The starting design is a 66-residue minibinder that lays a small sheet and a helix against a bacterial gamma-D-glutamyl-meso-diaminopimelate amidase.

Target sequence: MDLNRNFPAANWKEGETVYRWNSAAEERDVVLLTGDKPGSEPETQALCQLIHRIQPAWVVSFHDPLACIEDPRHSELGEWLAQAFELPLVTSVGYETPGSFGSWCADLNLHCITAEFPPISSDEAQRKISLCDGKLAALAS

Starting binder sequence: RDSPPFYVTDPNGISRLVAIFKRRDSDGNTFAVALLNPDGSIEIYYAKSMEEALRLLRRILEEYRR

The predicted pose of the binder on its target:
């Protein structure tokens, strides 16, 4: 089950959804399970409760592998993150993500920026996070 | 329109979701870094600037839970 398909967004979909690699890997669509019902997982429930409790002005959520900063509002924060991470700024990733955190935030009119790191192996992802984290610290102001 | 969540997985296979929030009020702790644990608990660390929040994120990623 994938947490980023379990949020109780209006577009949540029971059963199976797809996660798509870029166009060069269309045959590698990954089937993701969405849970028994929207918000079924403890992690999803906890994050939703936190958002309702603190009422944030915005949230930055971290993902991979699309190698971009997705900011539907094309804000100054999105531009800053794109420069800091050396990633392109886009307003959409270009495919449907039913039950995603970003979809749920959009339902709430909550500004959610999604920071996507490049595609990498599981072990390599851990190493790149450490390197990107160091780069973040060096560039942040 | 998001990809799967970004997980930080330790050598024991425990994965965590990470996010940064900006709070609406200005009580001096304007930013929060949240680490979502597999048991549904959330660790929250407050920061006064985006730079501090990013440093906290780096430290969390290095320490996994604390």
């Amino acid at each position: 089950m994938d947490l980023n398909r379990n949020f109780p967004a209006a577009n949540w979909k029971e059963g199976e959804t797809v996660y798509r690699w870029n166009s060069a890997a269309e045959e590698r669509d990954v089937v993701l399970l969405t849970g028994d019902k929207p918000g079924s997982e403890p992690e999803t429930q906890a994050l939703c409760q936190l958002i309702h409790r603190i009422q944030p002005a915005w949230v930055v959520s971290f993902h991979d592998p699309l190698a971009c900063i997705e900011d539907p509002r094309h804000s100054e924060l999105g531009e800053w993150l794109a420069q800091a991470f050396e990633l392109p700024l886009v307003t959409s990733v270009g495919y449907e993500t039913p039950g995603s955190f970003g979809s749920w935030c959009a339902d709430l009119n909550l500004h959610c920026i999604t920071a996507e790191f490049p595609p990498i192996s599981s072990d390599e992802a851990q190493r790149k996070i450490s390197l990107c984290d160091g780069k973040l610290a060096a560039l942040a102001s | 329109r998001d990809s799967p969540p970004f997980y930080v997985t330790d050598p024991n296979g425990i994965s965590r979701l990470v996010a940064i929030f900006k709070r609406r009020d200005s009580d001096g702790n304007t930013f929060a870094v949240a680490l979502l644990n597999p048991d549904g608990s959330i660790e929250i660390y407050y920061a006064k600037s985006m730079e501090e929040a990013l440093r906290l994120l780096r430290r969390i990623l290095e320490e996994y839970r604390r």

Nothing here has been measured: all structures and effects on binding are computed predictions.

The binder's second strand pairs with a target strand, its I20 and K22 making backbone hydrogen bonds to target A57, W58 and V60. Its first strand lies by target F62 to D64, while its third and fourth face the target helix carrying E43, A46 and L50. The binder's helix reaches target W80, I129 and L136, and its R58 forms a salt bridge with target D133. Each variant is compared with its parent sequence, the best design up to that point.

## Variant 1: Y7F

The Y7F variant shows improved predicted binding. In the first strand, the tyrosine rests against target L3, whereas the phenylalanine only grazes target D64. The pose shifts, bringing binder L17, L54 and R58 against target L47, C132 and I129, respectively. The benefit of removing the hydroxyl therefore seems to come from reseating the whole binder. Y7F is carried forward.

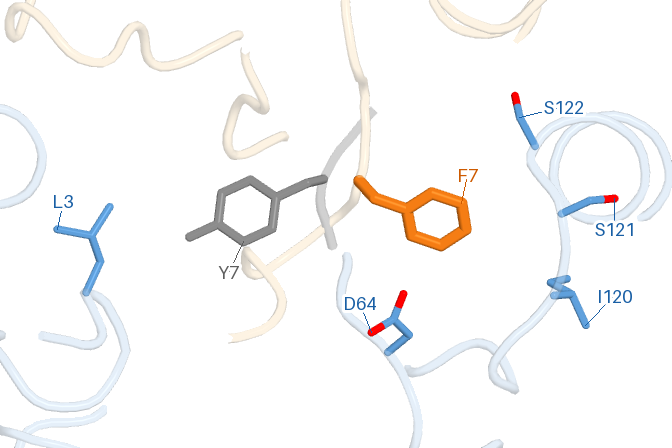
Y7F, with the old side chain in gray, the new one in orange, and target L3, D64 and I120 to S122 in blue. In every panel, a dashed line is a polar contact in that particular model; the text goes by what most predictions agree on, which may be fewer bonds.

## Variant 2: A34Y

Compared with the parent sequence, A34Y produces much looser predicted binding. This third-strand alanine just brushes target L50, and tyrosine reaches both L47 and L50. Elsewhere, binder R65 gains target D123, but binder I20 loses target W58. The large ring may act as a wedge, adding local contact at the expense of the central strand's fit. A34 stays.

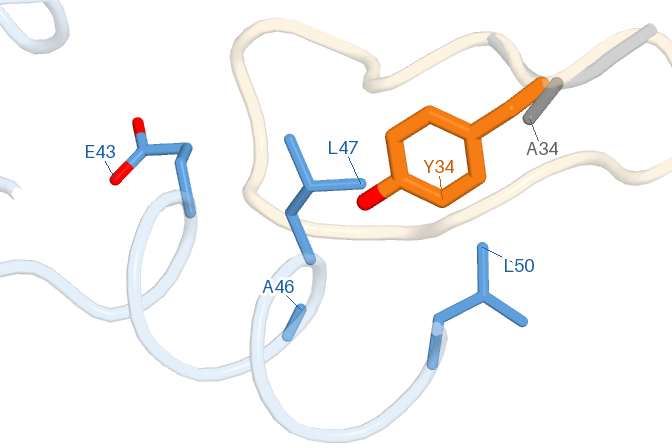
A34Y beside target E43, A46, L47 and L50.

## Variant 3: I20F

The computed verdict on I20F is much worse binding. Isoleucine sits against target W58 and F62 while its backbone pairs with target V60. Phenylalanine keeps none of this and only skims target V59, and binder F21, K22 and R24 lose contacts too. The ring probably cannot fit while the strands stay paired, so I20 is retained.

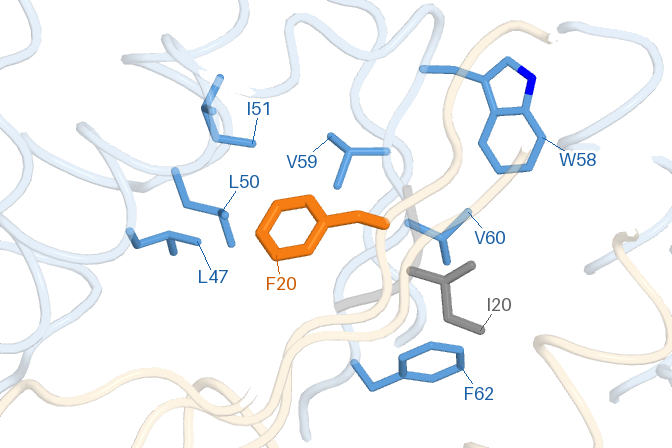
I20F with target W58, V59, V60 and F62.

## Variant 4: A19V

Think of A19V as a predicted upgrade to binding. Alanine, in the second strand, makes only glancing contact with target V59 to F62, whereas valine settles against target L47 and S61. Binder F7 and L61 gain contacts, although L17 and F21 give some up. A small beta-branched side chain suits a strand and plausibly fills spare room here. A19V joins the parent sequence.

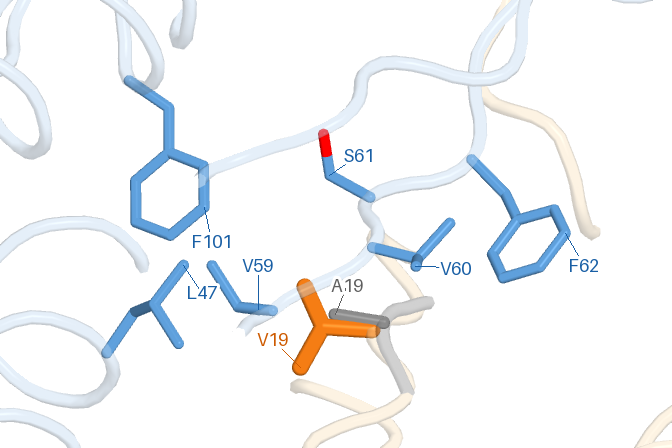
A19V among target L47, V59 to F62, and F101.

## Variant 5: F6G

F6G, in the first strand, favors binding in the model. In the current pose the phenylalanine leans on target L3, and glycine merely brushes target D64. Binder L17 takes up contact with target L3, while binder F7 loses target I129. Removing the ring may let the neighbors settle, or glycine may permit a more suitable backbone conformation. The substitution is kept.

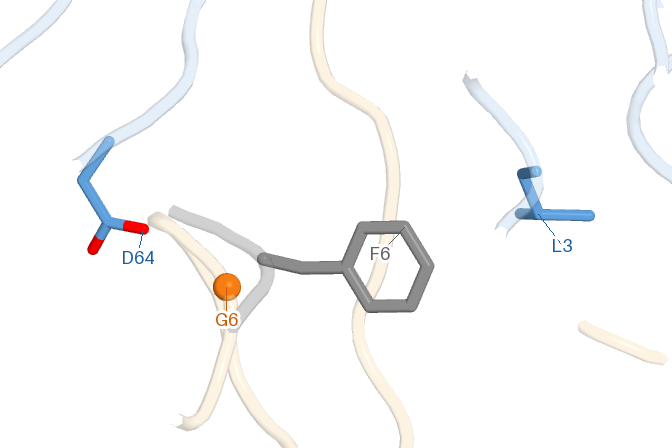
F6G near target L3 and D64.

## Variant 6: I20V

The I20V variant shows sharply reduced predicted binding. Valine preserves the backbone pairing with target V60 and the contact with F62, but no longer reaches W58. Binder F7 also comes away from target F62 and F117, and gains elsewhere do not compensate. With both a larger and a smaller side chain faring badly, the site appears closely matched to isoleucine, which stays.

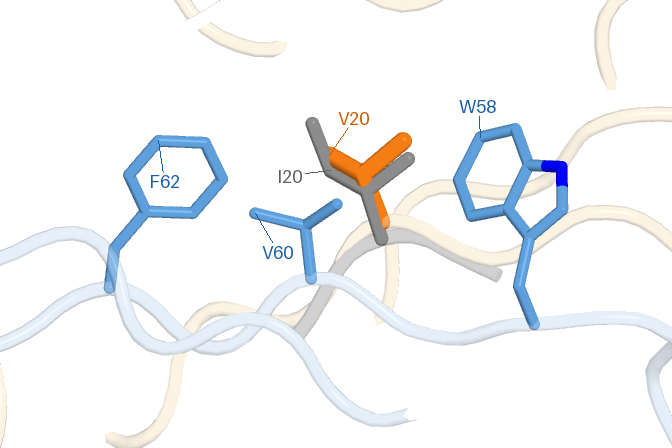
I20V with target W58, V60 and F62.

## Variant 7: V18Y/F21D

Relative to the parent sequence, V18Y/F21D gives looser modelled binding. Both substitutions lie in the second strand, and the pose shifts. Position 18 trades its backbone pairing with target F62 for contact with target L47, V59, S61 and F101. At 21, phenylalanine covers target L50, I54, P56 and V59, whereas aspartate lies along P56 to W58 and hydrogen-bonds to the target backbone. Putting a charge by a hydrophobic patch is a plausible cost, but neither substitution is isolated. Both are dropped.

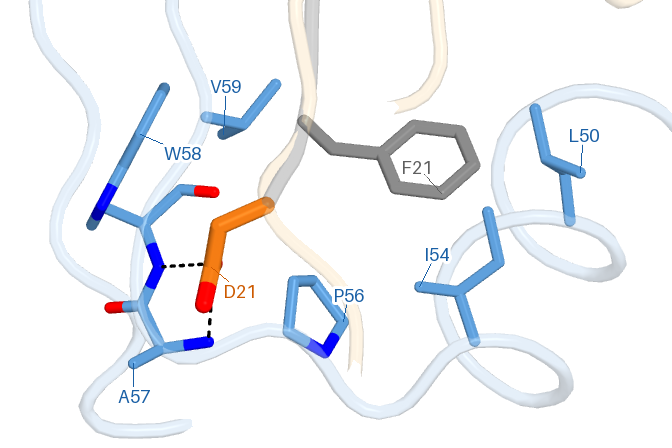
F21D beside target L50, I54 and P56 to V59.

## Variant 8: I42L

For I42L, the predicted verdict is much weaker binding. The fourth-strand isoleucine touches target A46 and L50, and leucine keeps only L50. Farther away, binder F7 exchanges target F62 and F117 for target N4 and F7, and binder R58 loses its packing with target I129. The two side chains are the same size, so the position of the branch probably matters. I42 remains.

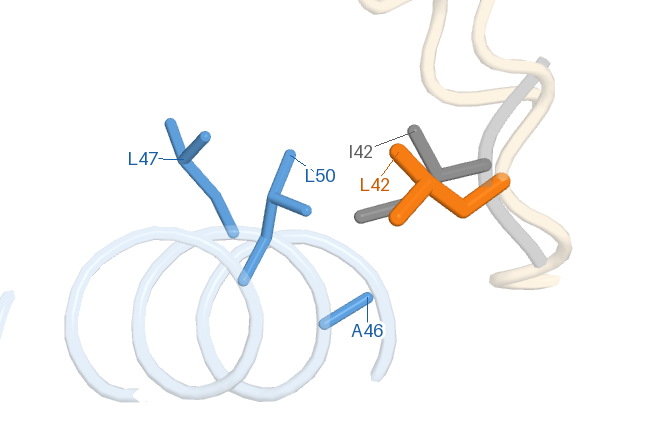
I42L facing target A46, L47 and L50.

## Variant 9: V8L/S15Q

V8L/S15Q amounts to an upgrade in predicted binding. Neither original residue holds a consistent contact with the target. Leucine now extends from the first strand to target F62, H63, D64 and I120, while glutamine reaches from a loop to hydrogen-bond with the backbone of target M1 and L3. Binder P4 and P5 also gain contacts, though binder F7 leaves target F62 and F117. Extra reach could help at either position, and the credit cannot be divided. Both are carried forward.

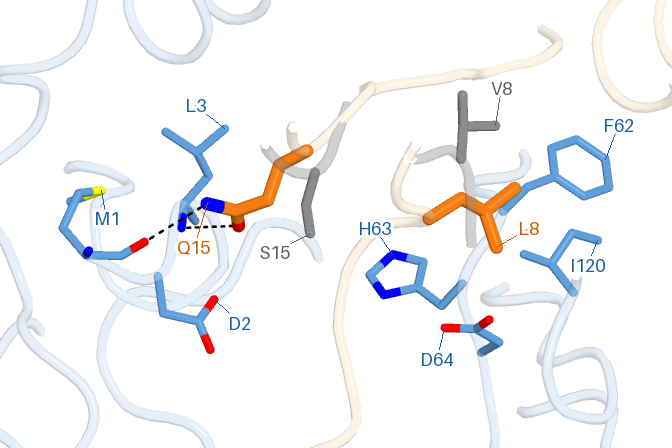
V8L/S15Q with target M1 to L3, F62 to D64, and I120.

## Variant 10: V19W

V19W strongly disfavors binding in the model. Tryptophan keeps valine's contacts with target L47, V59 and S61, adds target F101 and hydrogen-bonds to S61. However, binder Q15 loses its hydrogen bonds to target M1 and L3, and binder L17 leaves target E43. Position 19 seems to have room for more than alanine, but not for an indole without disturbing the preceding loop. V19 stays.

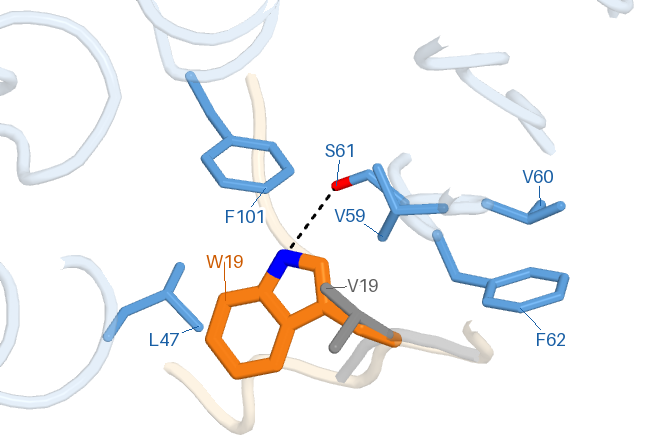
V19W among target L47, V59, S61 and F101.

## Variant 11: L57M

The L57M variant shows reduced predicted binding. From the binder's helix, leucine contacts target F62, and methionine reaches F85 as well. Meanwhile binder L8, R24 and L61 lose packing with target I120, Q55 and I129, respectively. The more flexible chain may support the surrounding interface less well, and it is not adopted.

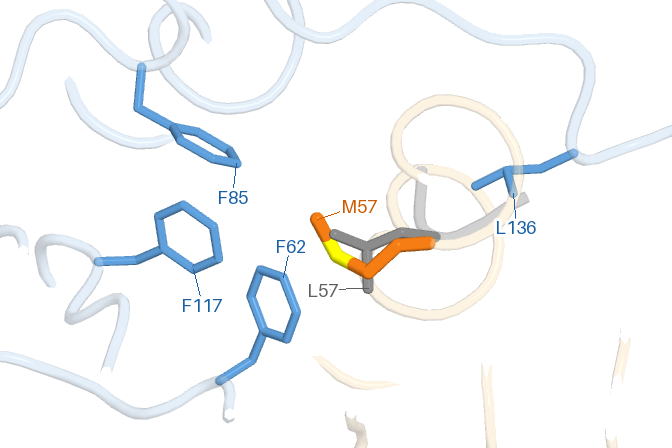
L57M with target F62, F85, F117 and L136.

## Variant 12: F21L/L61I

Set against the parent sequence, F21L/L61I produces about equivalent computed binding. Position 21 keeps target P56 and V59 and exchanges I54 for L50. In the helix, position 61 keeps target I129 and exchanges F117 for I120. These look like even hydrophobic trades, although opposing effects could also cancel. The parent sequence is unchanged.

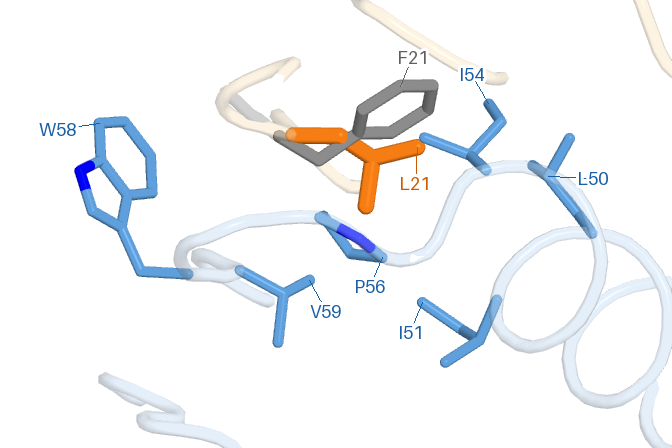
F21L beside target L50, I54, P56 and V59.

## Variant 13: F21M

The verdict on F21M is that predicted binding holds roughly steady. Methionine retains the ring's contacts with target I54, P56 and V59 and adds L50 and I51, with no clear benefit. This patch seems to accept several hydrophobic shapes, unlike the site next door at binder position 20. F21 is kept.

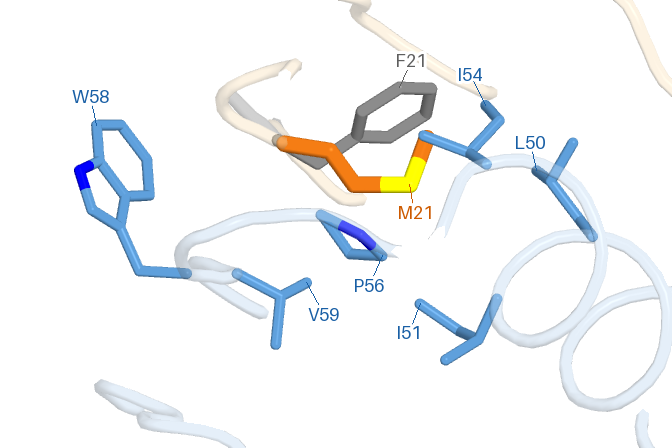
F21M with target L50, I51, I54, P56 and V59.

## Variant 14: I42L/E51F

Think of I42L/E51F as a predicted downgrade. Leucine at 42 again keeps target L50 and loses A46. In the helix, replacing glutamate with phenylalanine moves the contact from target L136 to C132. I42L is the likelier cause, given its result alone in an earlier parent sequence, but the effect of E51F itself is unresolved. Neither is retained.

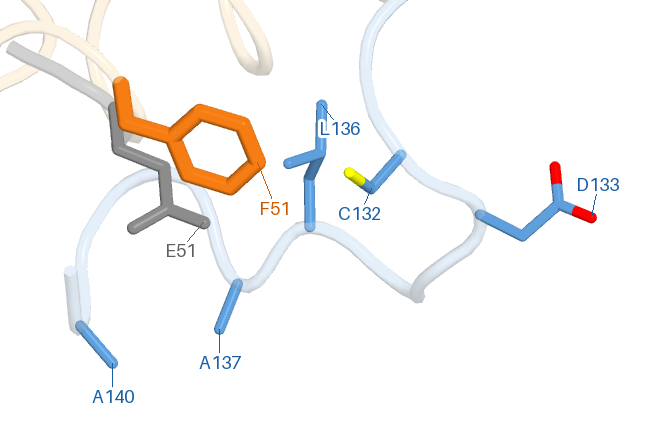
E51F near target C132, D133, L136, A137 and A140.

## Variant 15: F31Y

F31Y has an essentially neutral influence on modelled binding. Either ring at this third-strand position lies against target W58, and the hydroxyl finds no new partner on the target. The shared aromatic ring presumably does the work. F31 stays.

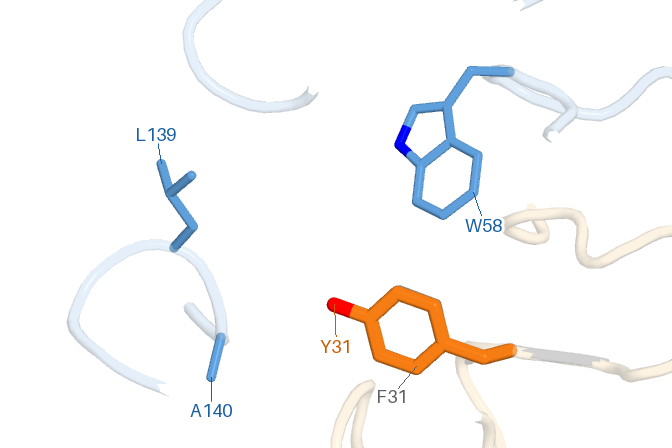
F31Y beside target W58, L139 and A140.

## Variant 16: V18Y/E62S

The V18Y/E62S variant shows about the same predicted binding as its parent sequence. Tyrosine preserves the backbone pairing with target F62, and serine in the helix gives up only a faint contact with target Q126. Binder F21 gains target L50, while binder L61 loses target F117. Tolerance of tyrosine here points toward F21D as the problem in V18Y/F21D, though the backgrounds differ. Neither substitution is taken forward.

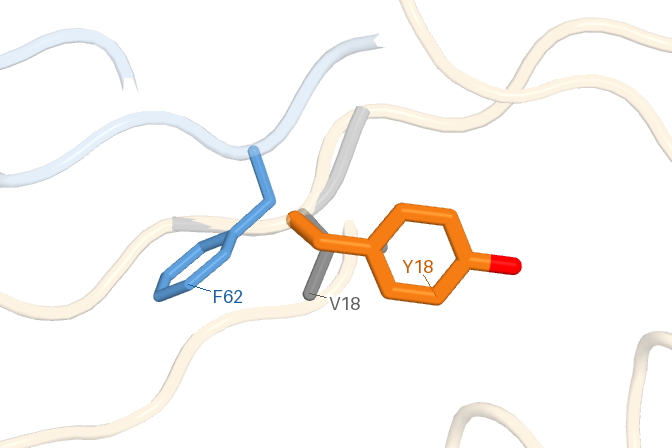
V18Y next to target F62.

## Variant 17: G6Q

Compared with the parent sequence, G6Q gives looser predicted binding. Glycine by now makes backbone hydrogen bonds to target H63 and D64, and glutamine keeps them, so local contacts do not explain the result. Neighboring binder P5 does lose target Y19 and P65. Together with F6G, this suggests that a sizable side chain here hinders the seating of nearby residues. G6 remains.

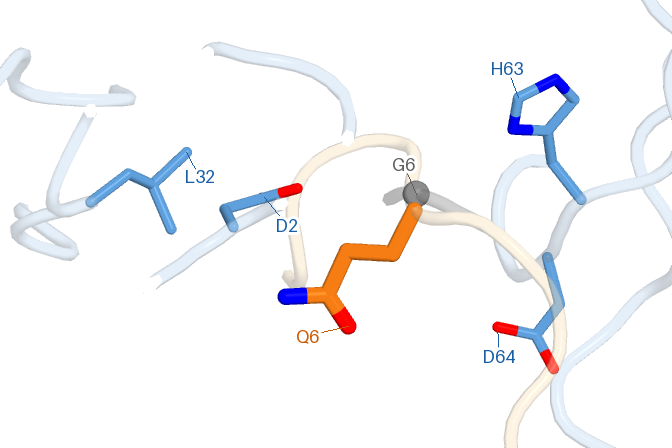
G6Q with target D2, L32, H63 and D64.

## Variant 18: S3M

For S3M, the computed verdict is little change in binding. Serine and methionine alike only skim target W21 and P65 from the binder's N-terminal loop, so the longer chain apparently finds nothing more to grip. S3 is retained.

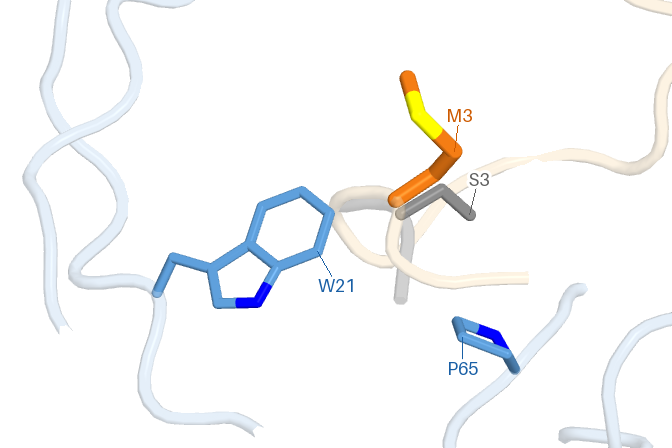
S3M near target W21 and P65.

## The resulting design

The best design overall is variant 9, which carries F6G/Y7F/V8L/S15Q/A19V. It is predicted to bind far better than the starting design, and its interface is modelled with confidence.

Final binder sequence: RDSPPGFLTDPNGIQRLVVIFKRRDSDGNTFAVALLNPDGSIEIYYAKSMEEALRLLRRILEEYRR

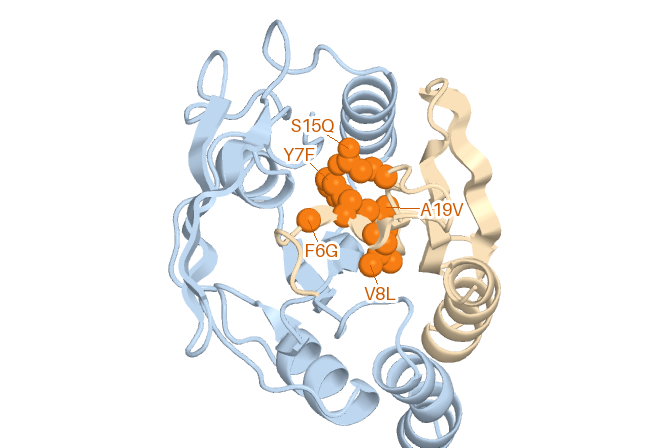
The whole final complex, with the target in pale blue, the binder in pale orange and the side chains that differ from the start as orange spheres.

## What this target wants

The predictions favor a binder strand that pairs through positions 18, 20 and 22 with target A57 to F62, and whose side chains fit closely. Position 20 prefers isoleucine, spanning target W58 and F62, and position 19 prefers valine to alanine or tryptophan. Position 21 accepts several hydrophobic residues, though probably not aspartate, and position 31 takes phenylalanine or tyrosine. Facing target A46 to L50, the models prefer a small residue at 34 and isoleucine at 42.

In the binder's first strand and the following loop, the favored combination is glycine at 6, phenylalanine at 7, and the jointly introduced leucine at 8 and glutamine at 15. On its helix, leucine is preferred to methionine at 57, within a hydrophobic face flanked by salt bridges from binder R58 and R65 to target D133 and D123.

The predictions argue against large rings at binder positions 19, 20 and 34, bulky side chains at 6, and even conservative swaps at 20 and 42. A substitution that adds contacts of its own can still weaken predicted binding if it unseats the rest of the interface.